The antibody covers a mostly helical, strongly acidic patch on a DUF6457 domain-containing protein from Demequina. Aspartates and glutamates share this surface with a few nonpolar side chains, and a short loop completes the site.

Target: MTEPATLDDWTAAVEAALGLAPGTVDTDAVLDLVREVAHGVMRPAGPIAAYLVGYAAGAARTDPHDGILAVEELVNGWESP

Starting antibody Fv: VH: EVQLQQSGAELVKPGASVKLSCKASGYTFTRKSIHWVKQRPGRGLEWIGRIHPRRGYIKYNLKFKSKATLTVDKPSSTAYMQLSSLTSEDSAVYYCARIVYIYGITIDYWGQGTTLTVSS VL: QAVVTQESALTTSPGETVTLTCRSSTGAVTTNHFANWVQEKPRHLFTGLIGGTSIRVPGVPARFSGSLIGNKAALTITGAQTEDEAIYFCALLYNGIWVFGGGTKLTVL

This is the structural model for those sequences.
Amino acid sequence: MTEPATLDDWTAAVEAALGLAPGTVDTDAVLDLVREVAHGVMRPAGPIAAYLVGYAAGAARTDPHDGILAVEELVNGWESP
Amino acid sequence: EVQLQQSGAELVKPGASVKLSCKASGYTFTRKSIHWVKQRPGRGLEWIGRIHPRRGYIKYNLKFKSKATLTVDKPSSTAYMQLSSLTSEDSAVYYCARIVYIYGITIDYWGQGTTLTVSS
Amino acid sequence: QAVVTQESALTTSPGETVTLTCRSSTGAVTTNHFANWVQEKPRHLFTGLIGGTSIRVPGVPARFSGSLIGNKAALTITGAQTEDEAIYFCALLYNGIWVFGGGTKLTVL
């Protein structure tokens, strides 16, 4: 029986399938972002924010950490419904 | 009012190390990055790197990666830059600056600068 | 590494409109370079003016504006004043790395 795949194994498999270099995603940074957005805005907003950060980094050829920090500043000023 | 107060001028010998400080006030220190910039006469400005106090993200200009070490002390709202193996090329004025990331990544506030003189 | 180029010096008069430019060696400057403009006055007094190409830092006079013109970032001072005599740096962001231009000395006579 094979051992259970780890999150790192799955992430590496996705990176390979998409033709991305190993370690393209900073998993801890993304998970922290999703957690903060979910708590500060609403749960579905977390995955949406992560997608937009990745899209902005690809489209603009920017460091994803800059996008993460921008979204966190937005969360800090957000009023929850 | 946002302020970045830098440590005083330094006179040091070649081969030594120095640790420059940048004390922030007027905002939540842990939520904004501190950037460091070098200015030599006639040489313009060179970006050294940045550190985000809460996230711990550090990025260096490759030119400075073996020269500078960025740290923070969150309780004192103070950022530090250590410069090692000093030479005369390290004589400059060094600035800290704050960046706001939302609405177009903006370098908004600057410290007053710290003059470093490396002389034998 | 990218090189950011500015005019070395410009001269204007009070009340005139002057435009400073910022060129990238890598090609056209776009909003993805997040152009910043910073003013240096005597005794190392640095003030952020513009970030994100066109966003004025709070408290900066409205006569300062940022834009893209052609393939360059631009700082326009509409109705220059004598206190605007200073050195102006642009900075462009390349994948998390800031590169400063050489600075433009603006003289207001």
């Amino acid at each position: 029986m094979t051992e259970p795949a780890t999150l790192d194994d799955w992430t590496a498999a996705v990176e390979a399938a998409l033709g991305l270099a190993p370690g393209t995603v900073d998993t801890d940074a993304v998970l922290d972002l999703v957690r903060e957005v979910a708590h500060g805005v609403m749960r579905p907003a977390g995955p949406i924010a992560a997608y937009l950060v990745g899209y902005a980094a690809g489209a603009a050829r920017t460091d994803p950490h800059d996008g993460i920090l921008a979204v966190e500043e937005l969360v800090n000023g957000w009023e929850s419904p | 009012e946002v302020q970045l107060q830098q440590s005083g001028a330094e006179l040091v010998k070649p081969g030594a190390s120095v640790k420059l400080s940048c004390k922030a006030s007027g905002y939540t220190f842990t939520r904004k990055s501190i950037h460091w910039v070098k200015q030599r006469p006639g040489r313009g400005l060179e970006w050294i790197g940045r550190i985000h106090p809460r996230r711990g993200y550090i990025k260096y200009n490759l030119k400075f990666k073996s020269k500078a070490t960025l740290t923070v002390d969150k309780p004192s709202s103070t950022a530090y830059m250590q410069l090692s193996s000093l030479t005369s090329e390290d004589s400059a004025v060094y600035y800290c600056a704050r960046i706001v990331y939302i609405y177009g990544i903006t370098i908004d506030y600057w410290g007053q600068g710290t003059t470093l003189t490396v002389s034998s | 590494q990218a090189v950011v180029t500015q005019e070395s010096a410009l001269t204007t008069s009070p009340g005139e409109t002057v435009t400073l430019t910022c060129r990238s060696s890598t090609g056209a400057v776009t909003t993805n370079h997040f152009a910043n403009w910073v003013q240096e006055k005597p005794r190392h007094l640095f003030t952020g003016l513009i970030g994100g190409t066109s966003i004025r830092v709070p408290g900066v006079p409205a006569r300062f504006s940022g834009s893209l013109i052609g393939n360059k970032a631009a700082l326009t001072i509409t109705g220059a004043q004598t206190e605007d005599e200073a050195i102006y740096f642009c900075a462009l962001l390349y994948n998390g790395i800031w590169v400063f231009g050489g600075g433009t000395k603006l003289t207001v006579l």

All structures and binding changes here are computed, with no measurement to confirm them. Numbering runs sequentially along each chain. Antibody residues are labelled heavy or light, and unlabelled residues belong to the target. Each candidate is built on, and compared with, the best design so far: the incumbent.

## Candidate 1

Heavy V100S+Y101N comes with light N95R. Heavy Tyr101 lies against Asp66, Leu69, Ala70 and Glu73, heavy Val100 grazes Glu73, and light Asn95 hydrogen-bonds to the Asp63 backbone. Predicted affinity falls sharply. No reliable binding pose emerges, perhaps because asparagine cannot cover the helix as the ring does.

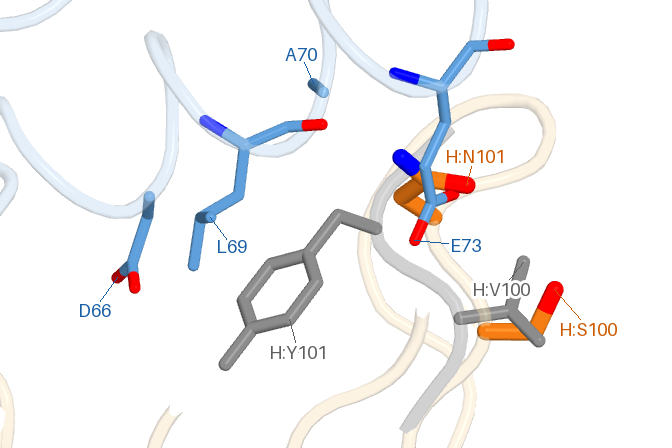
Heavy V100S+Y101N overlaid on the earlier pose, with old side chains gray, new ones orange, and target Asp66, Leu69, Ala70 and Glu73 blue. The close-ups each come from a single predicted structure, whose polar contacts are dashed; the description keeps to bonds found in a majority of the models.

## Candidate 2

Heavy R55K+Y103F joins light L93W. Heavy Arg55 forms salt bridges with Asp32 and Glu72, while heavy Tyr103 skims Leu74 and light Leu93 skims Asp66. Computed binding holds about level, so the incumbent stays. The lysine adds a bridge to Glu36 and the tryptophan rests on Asp66, but heavy Arg50 loses its Asp63 bridge, possibly cancelling the gains.

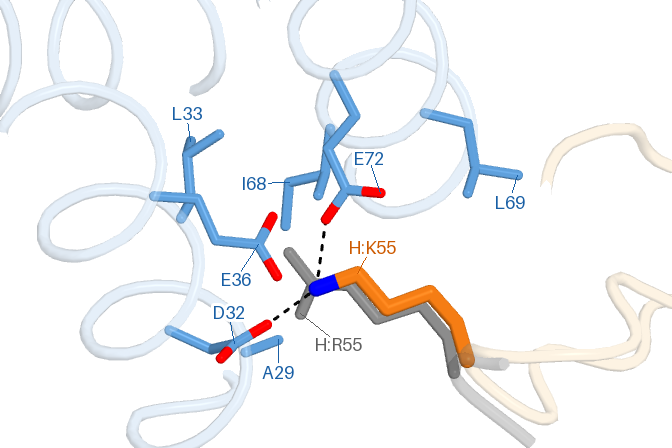
Heavy R55K beside target Asp32, Glu36 and Glu72.

## Candidate 3

Heavy Y101R+I102V changes two residues whose backbones hydrogen-bond to Glu73, and light G96L changes a glycine beside Asp63 and Asp66. This is a far poorer predicted binder, without a dependable pose. Even on an acidic surface, positive charge may be no replacement for an aromatic ring.

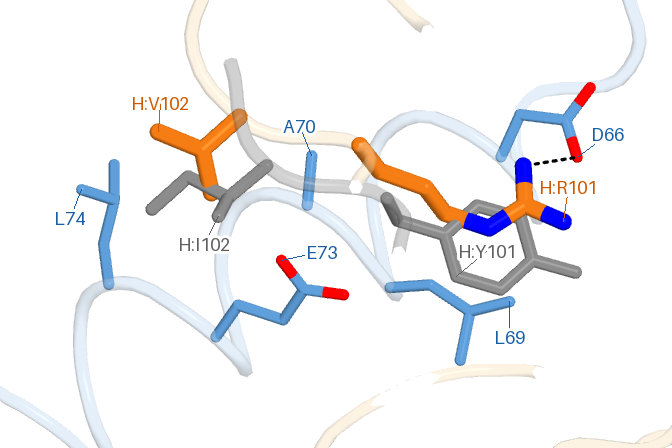
Heavy Y101R+I102V near target Leu69, Glu73 and Leu74.

## Candidate 4

Heavy R50F replaces an arginine bridging Asp63 and Asp66, while light N95T+G96D alters two neighbours of Asp63. The combination is expected to reduce affinity. The phenylalanine finds no lasting contact and the new aspartate sits close to Asp63, suggesting that attraction has given way to repulsion.

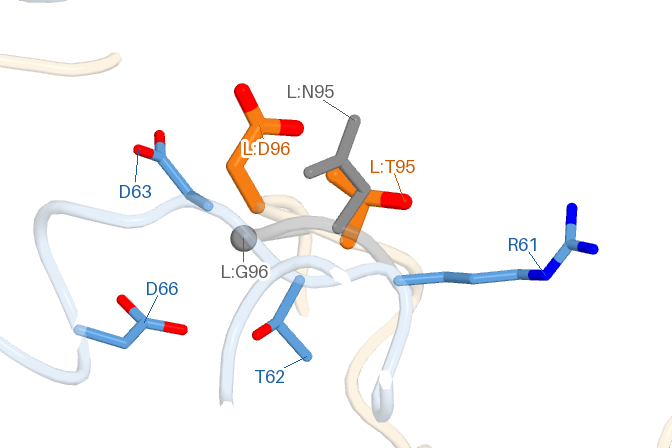
Light N95T+G96D near target Arg61, Asp63 and Asp66.

## Candidate 5

Heavy H52L+K59R+I102L alters, respectively, packing against Leu69, a bridge to Asp63, and contacts with Glu73 and Leu74. Computed binding goes down. All three replacements keep those partners, so the cause may be indirect: heavy Arg55 loses its Glu72 bridge and sits near the like-charged Arg35.

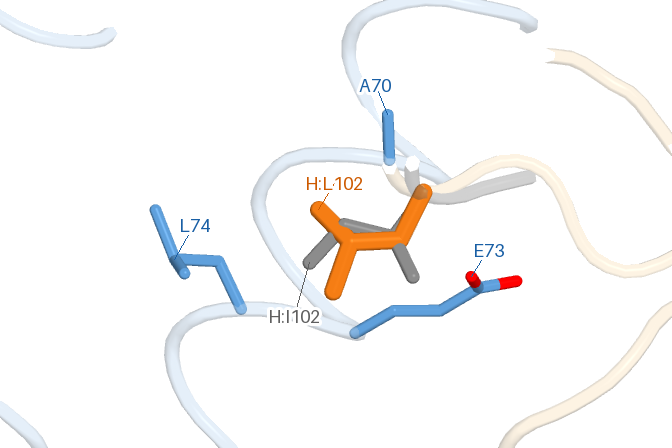
Heavy I102L beside target Ala70, Glu73 and Leu74.

## Candidate 6

Heavy R55D+Y101K changes the arginine paired with Asp32 and Glu72 and the tyrosine lying along the helix, while light N32P changes a contact with Ala60. Predicted affinity drops steeply, and the pose is uncertain. An aspartate facing acids and the missing ring are both plausible causes.

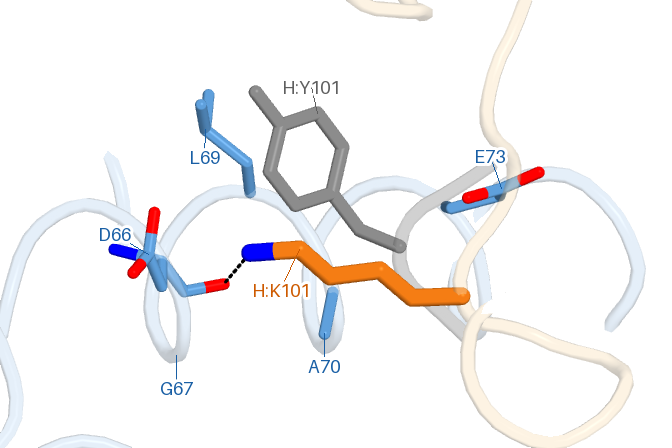
Heavy Y101K near target Asp66, Leu69 and Glu73.

## Candidate 7

Heavy R31Y+I102A accompanies light N32S. Heavy Arg31 touches Asn76, heavy Ile102 meets Glu73 and Leu74, and light Asn32 rests on Ala60. Predicted affinity rises, making this the incumbent. Alanine keeps both contacts and the backbone hydrogen bond to Glu73, and heavy Tyr103 now settles against Leu74. The smaller side chain may make room for its neighbour, though no substitution is tested alone.

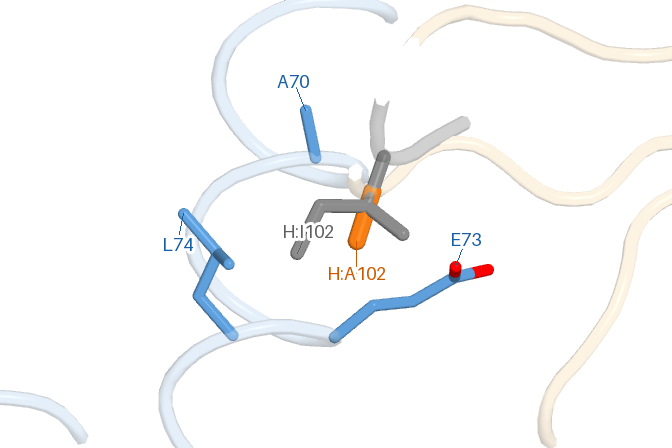
Heavy I102A beside target Ala70, Glu73 and Leu74.

## Candidate 8

Heavy K32H+Y57F comes with light N95I. Heavy Lys32 bridges Glu73, heavy Tyr57 covers His65 and Leu69, and light Asn95 now shares a backbone hydrogen bond with Arg61. Computed binding is essentially unchanged, and nothing carries forward. The phenylalanine also reaches Ala29 and Ile68, and the isoleucine leans on Arg61. Histidine trades the Glu73 salt bridge for a hydrogen bond, which may offset that packing.

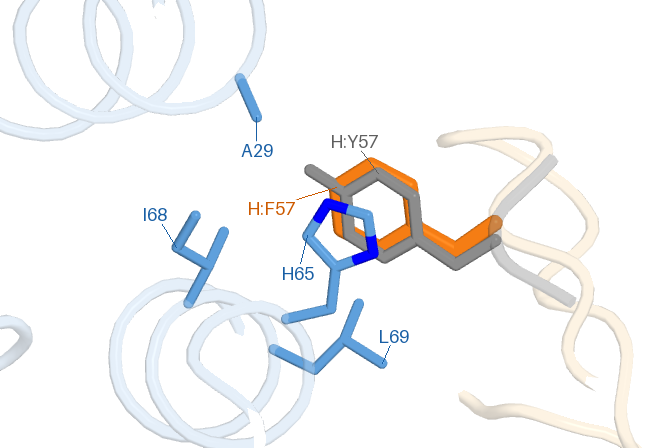
Heavy Y57F among target Ala29, His65, Ile68 and Leu69.

## Candidate 9

Heavy Y57F+I99G with light N95I revisits the contacts at His65, Leu69 and Arg61, and replaces an isoleucine that grazes Glu73. The result is a better predicted binder and becomes the incumbent. Phenylalanine again spreads across the largely nonpolar patch, and light Ser32 gains a hydrogen bond to the Ala60 backbone. Glycine may let the heavy-chain loop relax, but heavy Lys32 loses its bridge here too, so contacts do not clearly explain the difference from candidate 8.

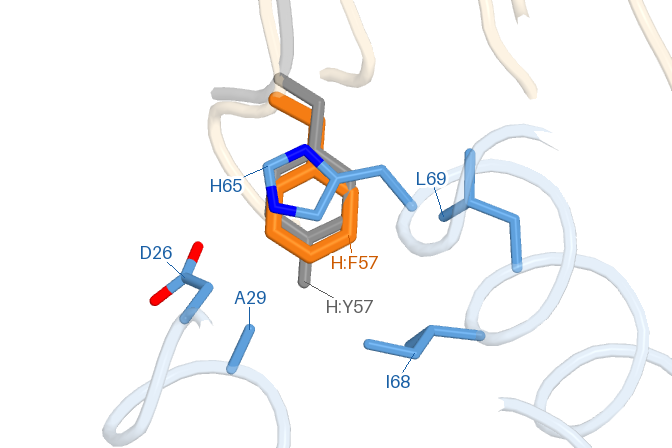
Heavy Y57F with target Asp26, Ala29, His65, Ile68 and Leu69.

## Candidate 10

Heavy Y31R+R54V+R55S changes a peripheral tyrosine near Asn76 and two arginines that together bridge Asp32, Glu36 and Glu72. It is expected to reduce affinity greatly. No convincing pose remains, probably because valine and serine cannot balance this cluster of negative charge.

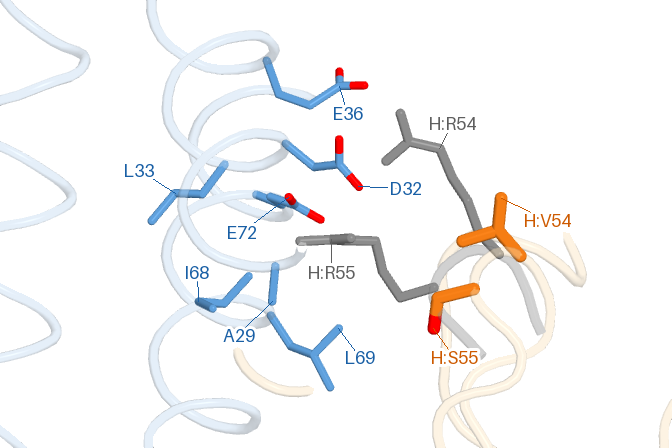
Heavy R54V+R55S overlaid on the earlier pose, near target Asp32, Glu36 and Glu72.

## Candidate 11

Heavy R55K joins light L93N+I97V. Heavy Arg55 bridges Asp32 and Glu72 and bonds to the Ala29 backbone, light Leu93 skims Asp66, and light Ile97 has no stable contact. Computed binding goes up, and this design takes over as incumbent. Lysine gives up the Ala29 bond but adds Glu36, while heavy Ile105 comes against Asp66. Reaching all three acids may help, although the same lysine brings no net gain in candidate 2.

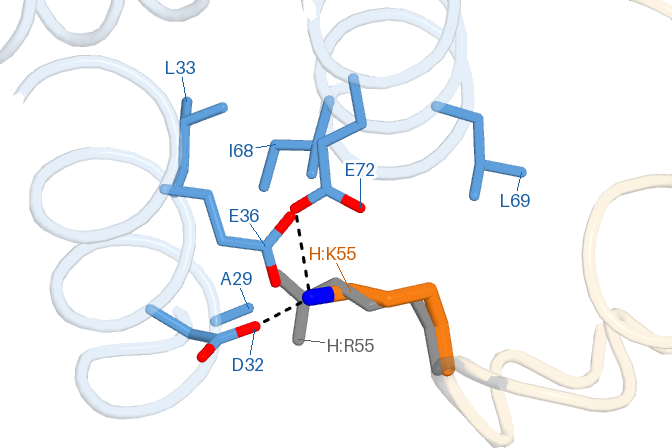
Heavy R55K among target Asp32, Glu36, Leu69 and Glu72.

## Candidate 12

Heavy H52V+K59R alters contacts with Leu69 and Asp63, and light G96H replaces the glycine near Asp63 and Asp66. Predicted affinity falls a long way. The heavy replacements keep their partners, and new hydrogen bonds form to His65 and Asp63. Heavy Lys55 slips off Leu69, but the contacts hardly account for so large a loss.

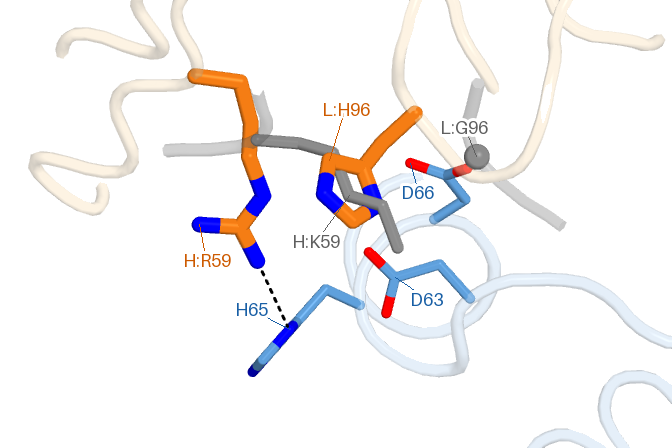
Heavy K59R and light G96H near target Asp63, His65 and Asp66.

## Candidate 13

Heavy R50H+F57Y+Y101I changes the arginine bridging Asp63 and Asp66 and two rings touching Leu69. It makes a much poorer predicted binder. Histidine holds neither acid, tyrosine misses Ile68, and isoleucine keeps only Leu69 and Ala70. These losses probably add up.

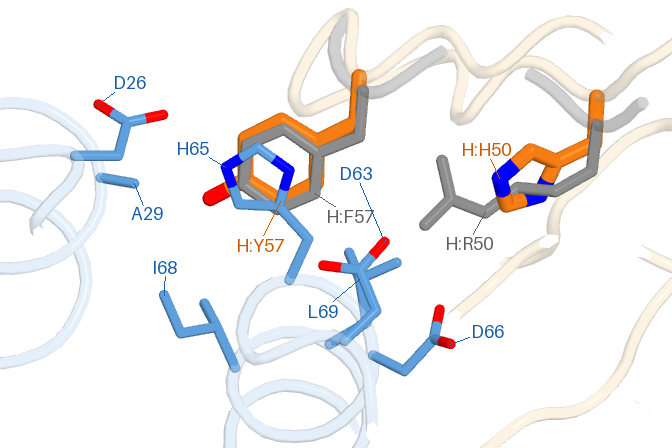
Heavy R50H+F57Y near target Asp63, Asp66, Ile68 and Leu69.

## Candidate 14

Heavy K55R+Y101R changes the lysine in the acid cluster and the tyrosine spanning Asp66 to Glu73, while light I95A shortens the side chain on Arg61. Computed binding goes far down, with no trustworthy pose. Since earlier incumbents accommodate heavy Arg55, the lost ring is a likelier cause.

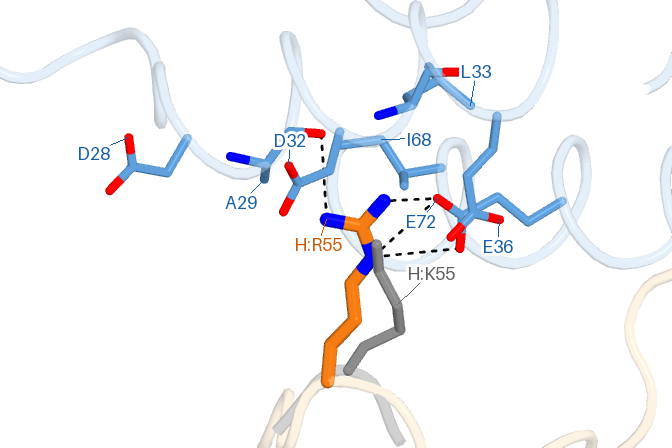
Heavy K55R beside target Asp32, Glu36 and Glu72.

## Candidate 15

Heavy Y31N changes a residue grazing Glu73, and light F34H+I95N changes those resting on Thr62 and Arg61. Predicted affinity is about the same, leaving the incumbent in place. The histidine lets go of Thr62 and heavy Lys55 loses Asp32, but light Asn95 hydrogen-bonds to the Asp63 backbone, perhaps compensating.

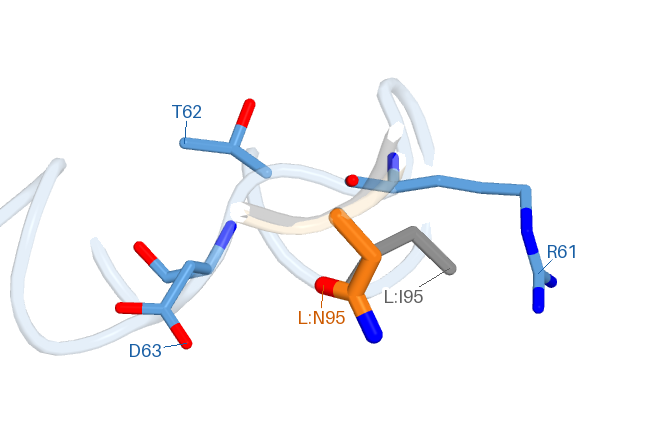
Light I95N beside target Arg61, Thr62 and Asp63.

## Candidate 16

Heavy F57Q+V100L+Y101R replaces both rings on Leu69 and the valine skimming Glu73. A large reduction in affinity is expected. The antibody cannot be placed reliably, plausibly because flexible polar side chains cover the nonpolar surface poorly.

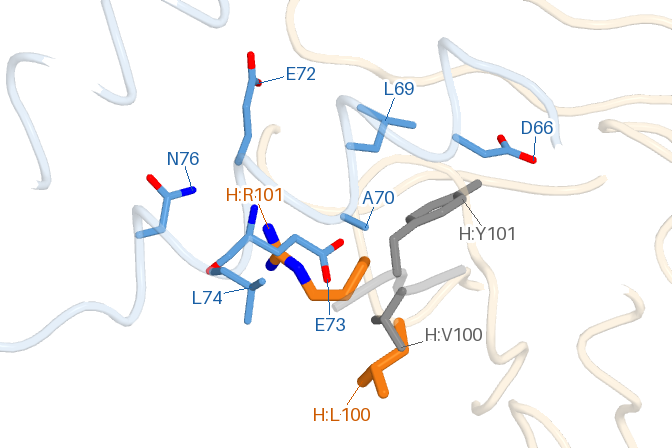
Heavy V100L+Y101R overlaid on the earlier pose, near target Asp66, Leu69 and Glu73.

## Candidate 17

Heavy Y101H puts a smaller ring along the stretch from Asp66 to Glu73, and light S32D+G96T alters neighbours of Ala60, Asp63 and Asp66. Predicted affinity falls heavily. Histidine keeps Leu69, Ala70 and the backbone bond but no longer packs against Asp66 or Glu73. The threonine bonds to Asp66, while heavy Arg50 loses Asp63. Reduced coverage and the broken bridge may both contribute.

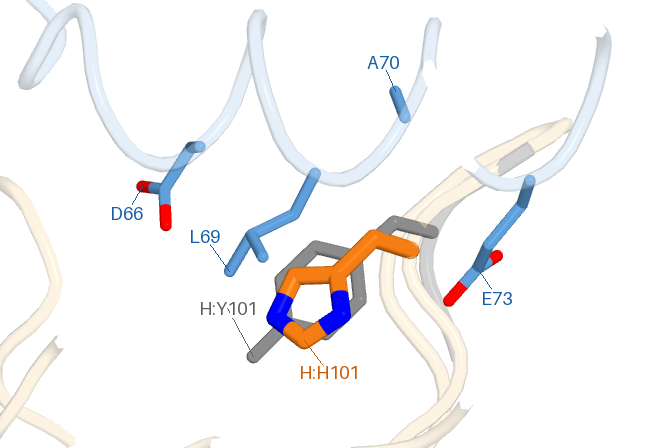
Heavy Y101H beside target Asp66, Leu69, Ala70 and Glu73.

## What this target wants

Candidate 11 is the best overall, and a far better predicted binder than the start. It carries heavy R31Y+R55K+Y57F+I99G+I102A and light N32S+L93N+N95I+I97V.

Final design: VH: EVQLQQSGAELVKPGASVKLSCKASGYTFTYKSIHWVKQRPGRGLEWIGRIHPRKGFIKYNLKFKSKATLTVDKPSSTAYMQLSSLTSEDSAVYYCARGVYAYGITIDYWGQGTTLTVSS VL: QAVVTQESALTTSPGETVTLTCRSSTGAVTTSHFANWVQEKPRHLFTGLIGGTSIRVPGVPARFSGSLIGNKAALTITGAQTEDEAIYFCALNYIGVWVFGGGTKLTVL

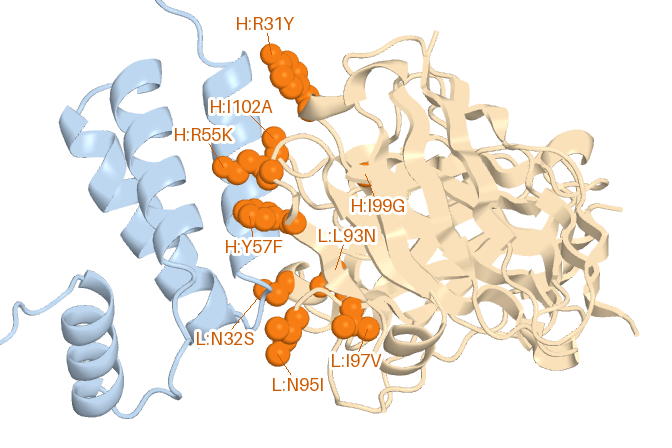
The final complex, with the target pale blue, the antibody pale orange, and side chains that differ from the start as orange spheres.

The predictions favor positive side chains aimed at two groups of acids. Heavy Arg50 and Lys59 serve the Asp63 and Asp66 pair, while heavy Arg54 and a lysine or arginine at heavy 55 serve Asp32, Glu36 and Glu72.

Between those groups, they favor rings around Leu69: heavy His52, Phe57 and especially Tyr101. Every candidate replacing that tyrosine is a far poorer predicted binder, although each carries other substitutions too. Alanine is enough at heavy 102, where the hydrogen bond comes from the backbone. The light-chain contacts from Ala60 to Thr62 appear more forgiving.

The predictions argue against removing the charges at heavy 50, 54 and 55, or trading the heavy 101 ring for another positive charge. They also favor keeping light Gly96, since all candidates with a larger residue there lose computed binding.